# Designing a minibinder against toxin CcdB

The target is toxin CcdB from Burkholderiales.

Target sequence: MARFDVYPNPGRHADTTPYLLDVQSDLLDALDSRMVIPLRRLAHFPVLRLPTPLMPVLRIEGDEFLLETPKMAAVPKRVLRSAVGSLAHEQEPINAALDFLFQGY

Starting binder sequence: SKNEDRILFATIDEYYSEKYGRRVIELEVFIARNIDEKVLERMREILKEELPEYADTIEQRSLGNVASVSVLAPSFEEAVEVGEKTLDEVENL

Predicted structure:
């Protein structure tokens, strides 16, 4: 399991937010939890006044997803099943969103 | 007064709430960057005025440079209408 891996969301919101993005530093891999951000399926679930750079739109297999950066949470490793992919190639907008959340730039 | 760096937005979600024991529609209105307590107070007032039957569901949250106020709504259409009204009313504060 590595930073920017994408996992199925095991929770009740899976229709709206089918994936969780792992944003935990690889230096903290010994912890029993991972910091994750939900990925919102943009079709059928409106966002009023799309807030870039805080919540970038990311593409997974031809579909668009919104990174819900303000809903970051820690989850136990045991609820994360096999990764379905990686968004490491989108790390610049993801890191910019994290910087915006914590530093306001 | 205007704040050019301030970002205002809203999300609408539908899910099964264990807290309320049913499917709910949740409007959440956000302010990011220069968080202003007067804007948050006004957001809470508008949500209470527009959705008085849901006033006891109003919650405020924050993480980093983002704060929000949420409320349950009776439908997606009403959540959109109230969300747009709230954003319009506070953008000029």
């Amino acid at each position: 399991m590595a930073r920017f891996d994408v996992y199925p969301n095991p929770g009740r919101h899976a229709d709206t937010t089918p994936y969780l993005l792992d944003v935990q530093s690889d230096l903290l891999d010994a912890l029993d939890s991972r910091m994750v951000i939900p990925l919102r399926r943009l079709a059928h679930f409106p966002v009023l006044r799309l807030p870039t750079p805080l919540m970038p739109v990311l593409r997974i297999e031809g579909d668009e997803f919104l990174l819900e950066t303000p809903k970051m949470a820690a989850v136990p490793k045991r609820v994360l099943r096999s990764a379905v992919g990686s968004l490491a190639h989108e790390q610049e907008p993801i890191n910019a969103a994290l910087d915006f959340l914590f530093q306001g730039y | 007064s205007k704040n050019e760096d301030r970002i205002l937005f809203a999300t609408i979600d539908e899910y099964y709430s264990e807290k309320y024991g049913r499917r709910v529609i949740e409007l959440e209105v956000f302010i990011a960057r220069n968080i202003d307590e007067k804007v948050l107070e006004r957001m809470r007032e508008i949500l209470k005025e527009e959705l008085p039957e849901y006033a006891d569901t109003i919650e405020q949250r924050s993480l980093g440079n983002v704060a929000s106020v949420s409320v349950l709504a009776p439908s997606f259409e009403e959540a959109v209408e109230v969300g747009e009204k709230t954003l319009d009313e506070v953008e000029n504060l």

All structures and binding outcomes here are computed predictions, not measurements.

## Round 1: position 63

The first mutation puts threonine in place of Leu63, which lies in the binder's third strand against the target's Pro70 and Leu101. Predicted binding is essentially unchanged, so the starting sequence remains the working design. Threonine only grazes those residues, suggesting that leucine's closer contact adds little.

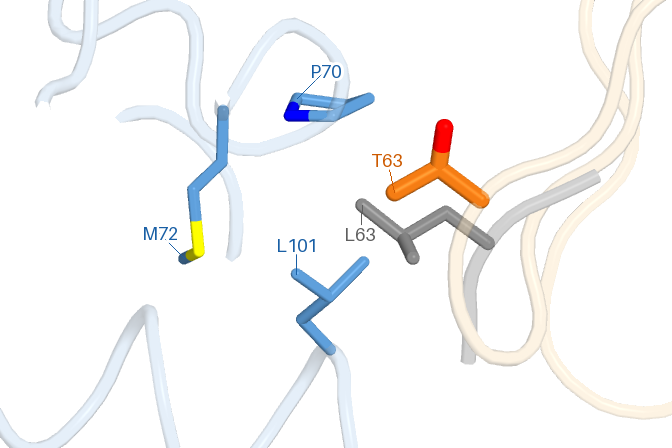
Threonine (orange) in place of Leu63 (gray), with target residues Pro70, Met72 and Leu101 in blue. Dashes in these pictures mark polar contacts in a single prediction; the text follows the consensus of the predictions, so the two can differ.

## Round 2: position 7

Leucine goes in place of Ile7, a first-strand residue resting on the target's Pro51 and Phe100. The mutation is predicted to strengthen binding and is carried forward. Leucine touches the same partners, while binder Asn65 gains a hydrogen bond to the backbone of target Leu101. Both side chains are hydrophobic and equal in size, so the benefit may come from shape, as leucine branches farther from the backbone.

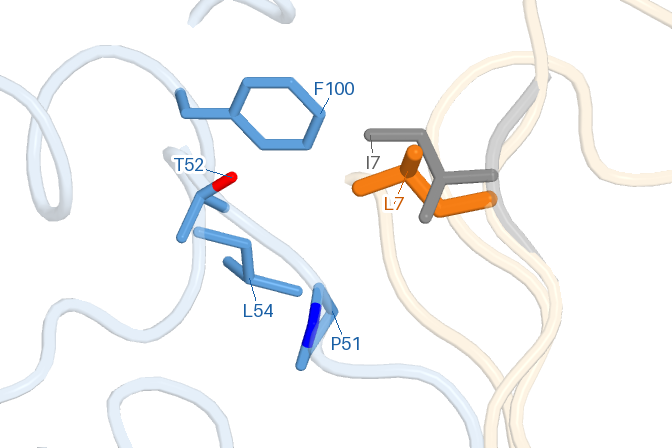
Leucine in place of Ile7, with target Pro51, Thr52, Leu54 and Phe100.

## Round 3: position 76

In the binder's second helix, glutamine is tried in place of Phe76, whose ring meets target Pro46. Predicted binding strengthens, and Gln76 joins the working design.

Glutamine only brushes the target's His44, Phe45 and Pro46. Binder Ile12, however, now contacts target Pro46 and Leu48 and forms a backbone hydrogen bond with Pro46. Removing the bulky ring may let this target loop settle against the binder's first strand.

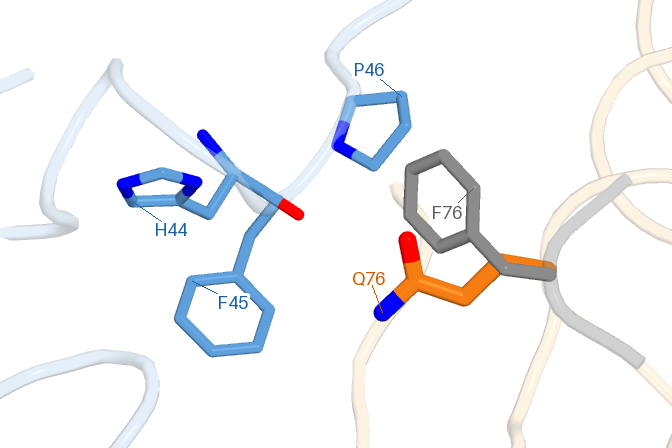
Glutamine in place of Phe76, with target His44, Phe45 and Pro46.

## Round 4: position 87

Farther along that helix, glutamine goes in place of Leu87, which lies against the target's Leu48 and Arg49. This is predicted to weaken binding, so leucine stays.

Glutamine still touches Arg49 and hydrogen-bonds to the Leu48 backbone, but binder Glu84 loses its contact with Leu48 and its salt bridge to Arg49. The new hydrogen bond apparently cannot make up for disturbing the hydrophobic packing and the neighboring charge pair.

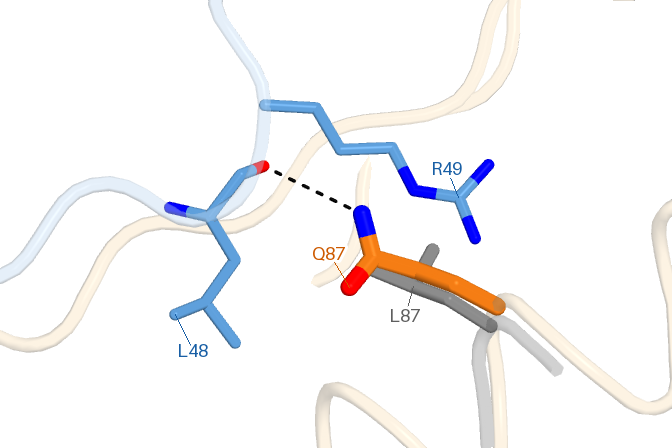
Glutamine in place of Leu87, with target Leu48 and Arg49.

## Round 5: position 33

Next comes histidine in place of Arg33, a binder loop residue that touches target Phe100 and hydrogen-bonds to the backbone of target Gly104. Predicted binding holds level, and the working design keeps arginine. Histidine contacts both residues and hydrogen-bonds to their backbones, while binder Thr11 parts from target Val47. Arginine's positive charge seems unnecessary here.

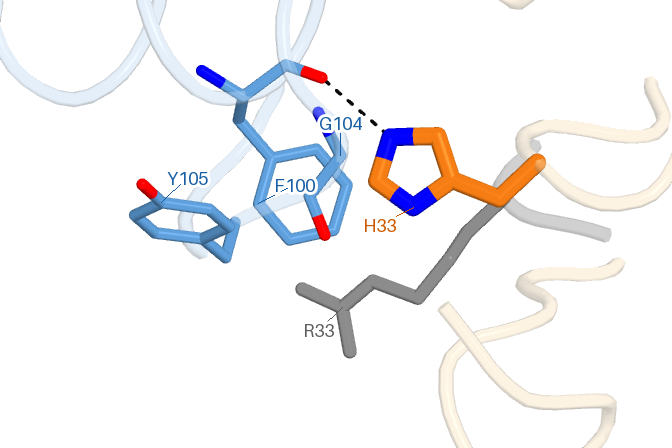
Histidine in place of Arg33, with target Phe100, Gly104 and Tyr105.

## Round 6: position 63

This round puts valine in place of Leu63, the neighbor of target Pro70 and Leu101. The mutation is predicted to be neutral and is not kept. Valine reaches Pro70 but not Leu101, and binder Asn65 also stops packing against Leu101. As with threonine, a shorter side chain appears sufficient.

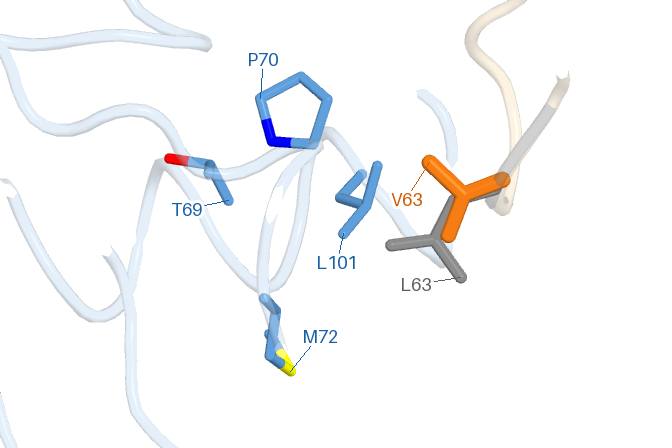
Valine in place of Leu63, with target Thr69, Pro70, Met72 and Leu101.

## Round 7: position 87

Glutamate is tried in place of Leu87, which contacts the target's Leu48 and positively charged Arg49. Binding is predicted to weaken, and the mutation is dropped.

Glutamate forms a salt bridge with Arg49 but gives up Leu48. The binder's first strand also loosens: Ala10 and Ile12 lose their backbone hydrogen bonds to target Leu48 and Pro46, and Thr11 leaves target Val47. Together with round 4, this suggests that leucine's nonpolar side chain helps seat the target loop.

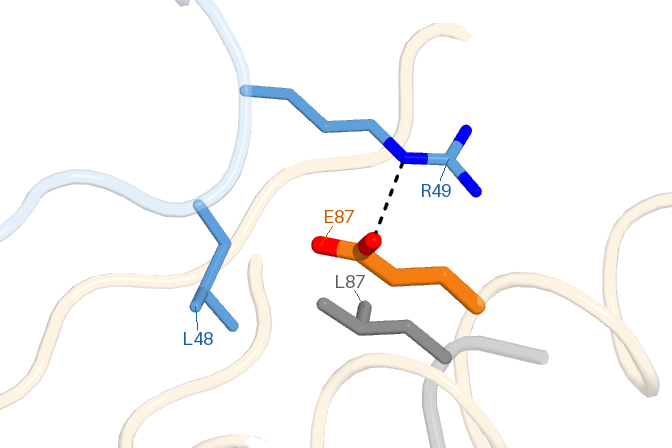
Glutamate in place of Leu87, with target Leu48 and Arg49.

## Round 8: position 33

Serine goes in place of Arg33, which reaches target Phe100 and the backbone of target Gly104. There is no appreciable change in predicted binding, so arginine remains. The small serine scarcely meets either residue, implying that arginine's contacts contribute little.

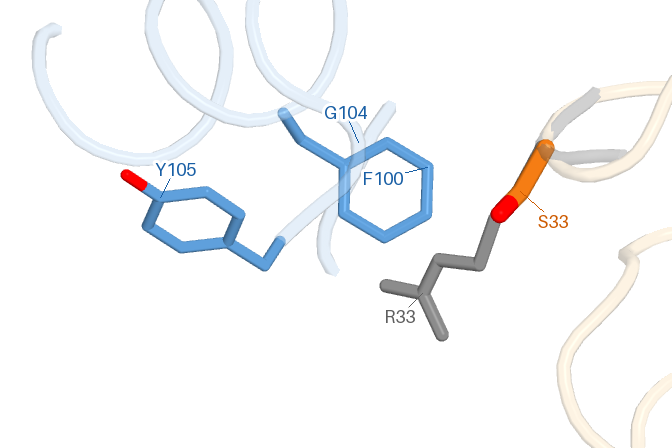
Serine in place of Arg33, with target Phe100, Gly104 and Tyr105.

## Round 9: position 66

The binder's fourth strand receives phenylalanine in place of Val66, which nestles among the target's Leu54, Pro70 and Leu101. The mutation is predicted to weaken binding greatly, and valine is retained.

The ring touches the same residues, but binder Leu63 and Asn65 lose their packing against Leu101, and the hydrogen bond between the Asn65 and Leu101 backbones disappears. Phenylalanine is probably too large for this hydrophobic site and pries the neighboring surfaces apart.

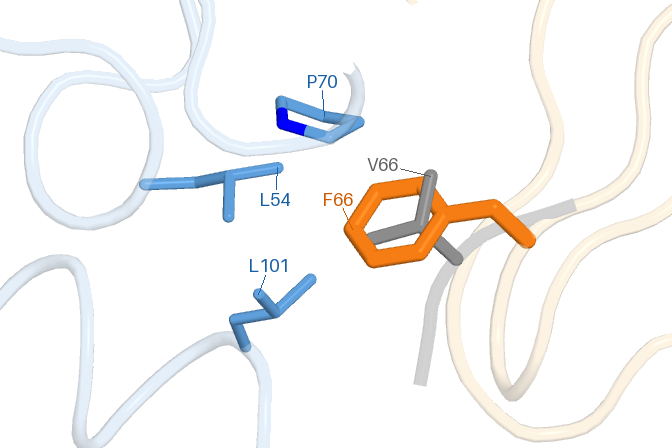
Phenylalanine in place of Val66, with target Leu54, Pro70 and Leu101.

## Round 10: position 15

Arginine goes in place of Tyr15, a first-strand residue leaning on target His13. This is predicted to strengthen binding, and the working design takes on Arg15.

Arginine keeps the His13 contact. Binder Glu14 now meets target Phe45, and binder Gln76 settles on target Pro46, although other contacts go, including the salt bridge from binder Glu91 to target Arg49. Arginine gains no partner of its own, and these mixed changes do not clearly explain the result.

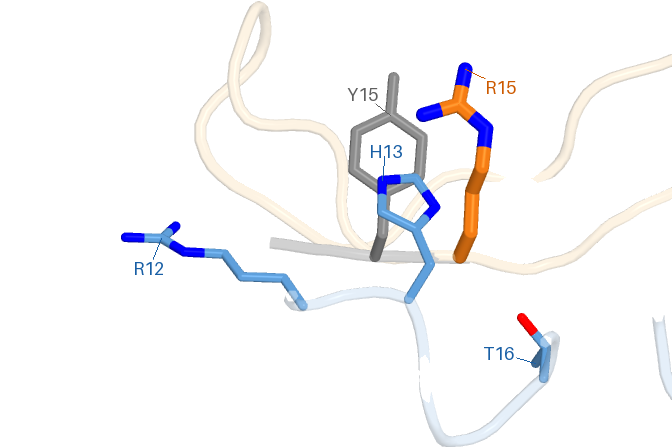
Arginine in place of Tyr15, with target Arg12, His13 and Thr16.

## Round 11: position 14

Next door, aspartate is tried in place of Glu14, which rests on target Phe45. Predicted binding stays about the same, and glutamate is kept. Aspartate preserves both the charge and the contact, which probably explains the tolerance. Meanwhile, target Arg12 gains a hydrogen bond with binder Tyr16 and loses its packing with binder Glu18.

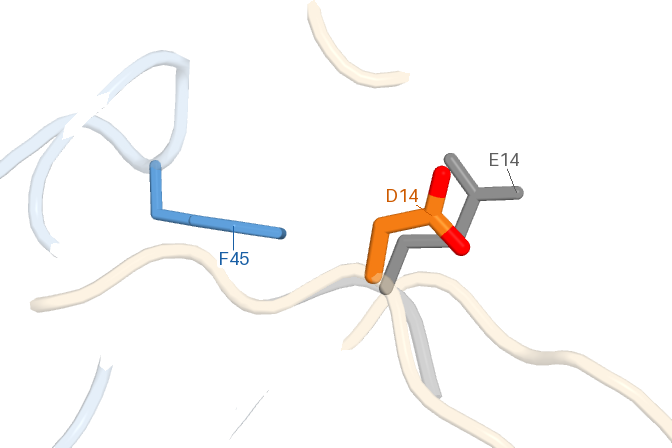
Aspartate in place of Glu14, with target Phe45.

## Round 12: position 10

This mutation puts arginine in place of Ala10, a first-strand residue that touches target Leu48 and shares a backbone hydrogen bond with it. A large weakening of binding is predicted, so alanine stays.

Arginine loses those interactions and forms a salt bridge with target Glu68, while coming close to the like charge of target Lys71. Binder Ile12 loses its backbone hydrogen bonds to target Arg40 and Pro46, and binder Phe9 leaves target Arg49. The long side chain likely keeps the backbones apart, with charge repulsion perhaps adding to the cost.

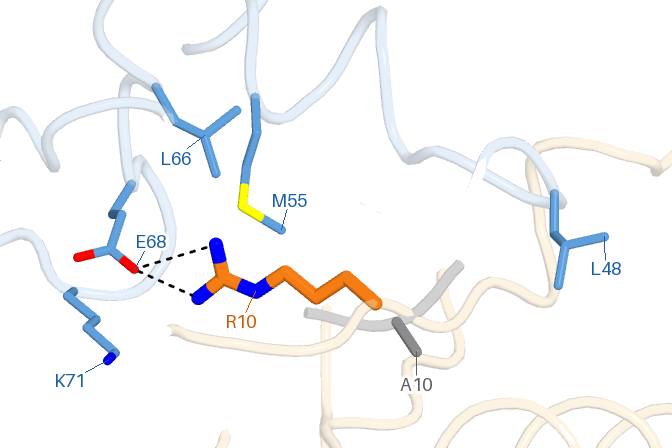
Arginine in place of Ala10, with target Leu48, Met55, Leu66, Glu68 and Lys71.

## Round 13: position 87

Tyrosine goes in place of Leu87, beside the target's Leu48 and Arg49. Predicted binding weakens sharply, and the working design keeps leucine. Tyrosine retains both partners, though binder Glu84 loses touch with Leu48. The contacts alone do not explain so large an effect, but a rigid ring may fit poorly in a space suited to leucine.

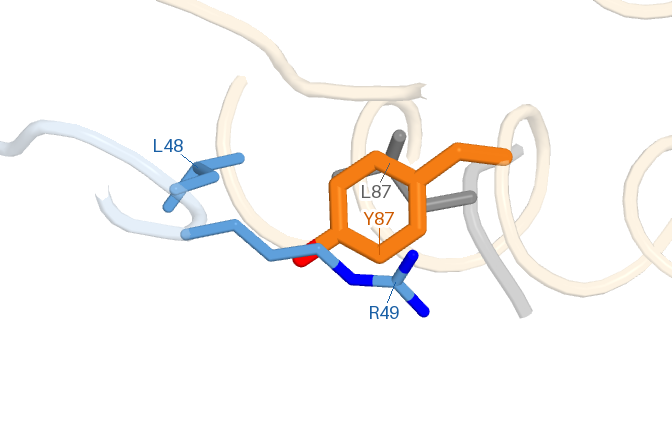
Tyrosine in place of Leu87, with target Leu48 and Arg49.

## Round 14: position 18

In a binder loop, aspartate is tried in place of Glu18, which lies along target Arg12 and forms a salt bridge with it. The predicted effect on binding is negligible, and glutamate remains. Aspartate keeps the salt bridge without the packing, so the extra length appears dispensable.

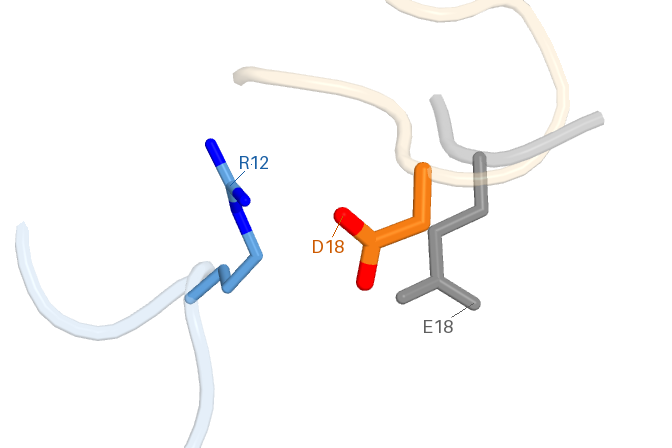
Aspartate in place of Glu18, with target Arg12.

## Round 15: position 33

Leucine goes in place of Arg33, whose target partners are Phe100 and the Gly104 backbone. Binding is predicted to be much as before, so the mutation is left out. Leucine touches both residues without the hydrogen bond, and binder Tyr16 gains a hydrogen bond to target Arg12. With histidine and serine also tolerated, this position seems largely indifferent to side-chain chemistry.

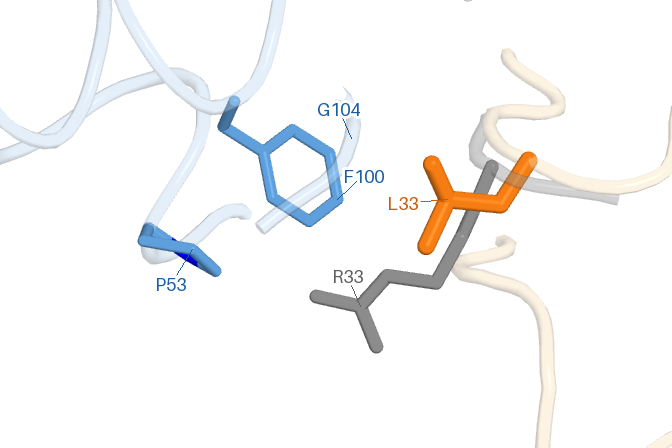
Leucine in place of Arg33, with target Pro53, Phe100 and Gly104.

## Round 16: position 10

Tryptophan is tried in place of Ala10, which sits against target Leu48 and pairs with its backbone. The mutation is predicted to weaken binding and is set aside.

Tryptophan makes only glancing contact with target Val47 and Leu48. The backbone hydrogen bond to Leu48 is lost, as is that between binder Ile12 and target Pro46. Arginine breaks the same bonds, pointing to bulk as the shared problem.

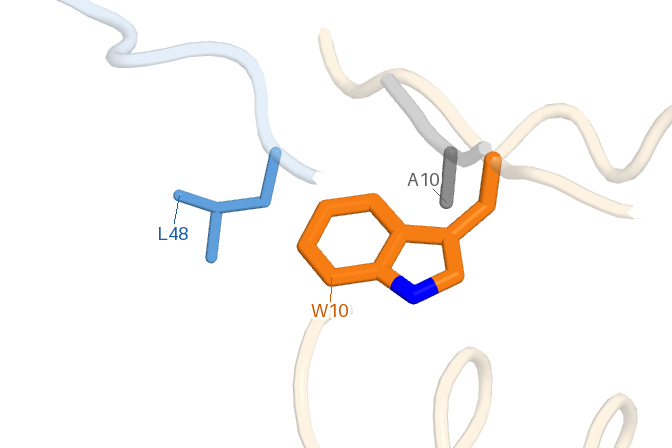
Tryptophan in place of Ala10, with target Leu48.

## The final design

The best design carries leucine in place of Ile7, arginine in place of Tyr15 and glutamine in place of Phe76. Together, these mutations are predicted to strengthen binding greatly over the start, and the interface is modelled with confidence.

Final binder sequence: SKNEDRLLFATIDERYSEKYGRRVIELEVFIARNIDEKVLERMREILKEELPEYADTIEQRSLGNVASVSVLAPSQEEAVEVGEKTLDEVENL

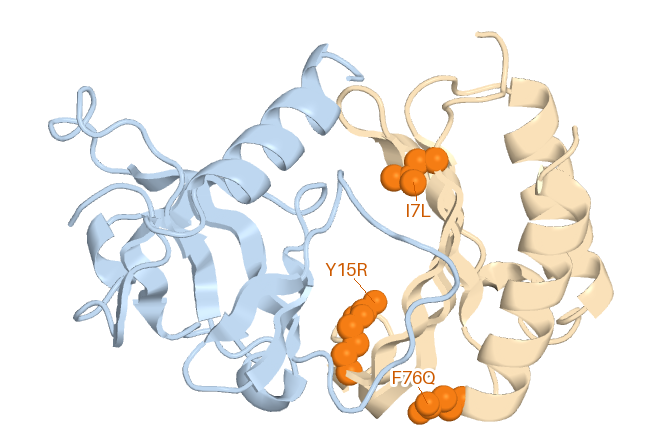
The final complex, with the target pale blue, the binder pale orange and the side chains that differ from the start as orange spheres.

## What CcdB wants from a binder

The predictions favor a first strand lying close to the target loop around Pro46 and Leu48, held by backbone hydrogen bonds from binder Ala10 and Ile12. That arrangement appears best served by a small residue at binder position 10, leucine at 87 and glutamine rather than phenylalanine at 76.

They also favor well-fitted hydrophobic side chains: binder Leu7 on target Phe100, and the compact Val66 among target Leu54, Pro70 and Leu101. Arginine is preferred to tyrosine at binder position 15, beside target His13. Other modelled contacts are not tested directly, including binder Phe9 on target Leu54 and Met55, the hydrogen bonds of binder Asn65, and salt bridges from binder Glu84 and Asp88 to target Arg49.

Binder positions 14, 18, 33 and 63 tolerate the replacements tried, without predicted gain. The predictions argue against bulk at 10 and 66, and against polar, charged or aromatic replacements at 87. At this interface, a new salt bridge or hydrogen bond is unlikely to pay if it disrupts the surrounding packing or backbone pairing.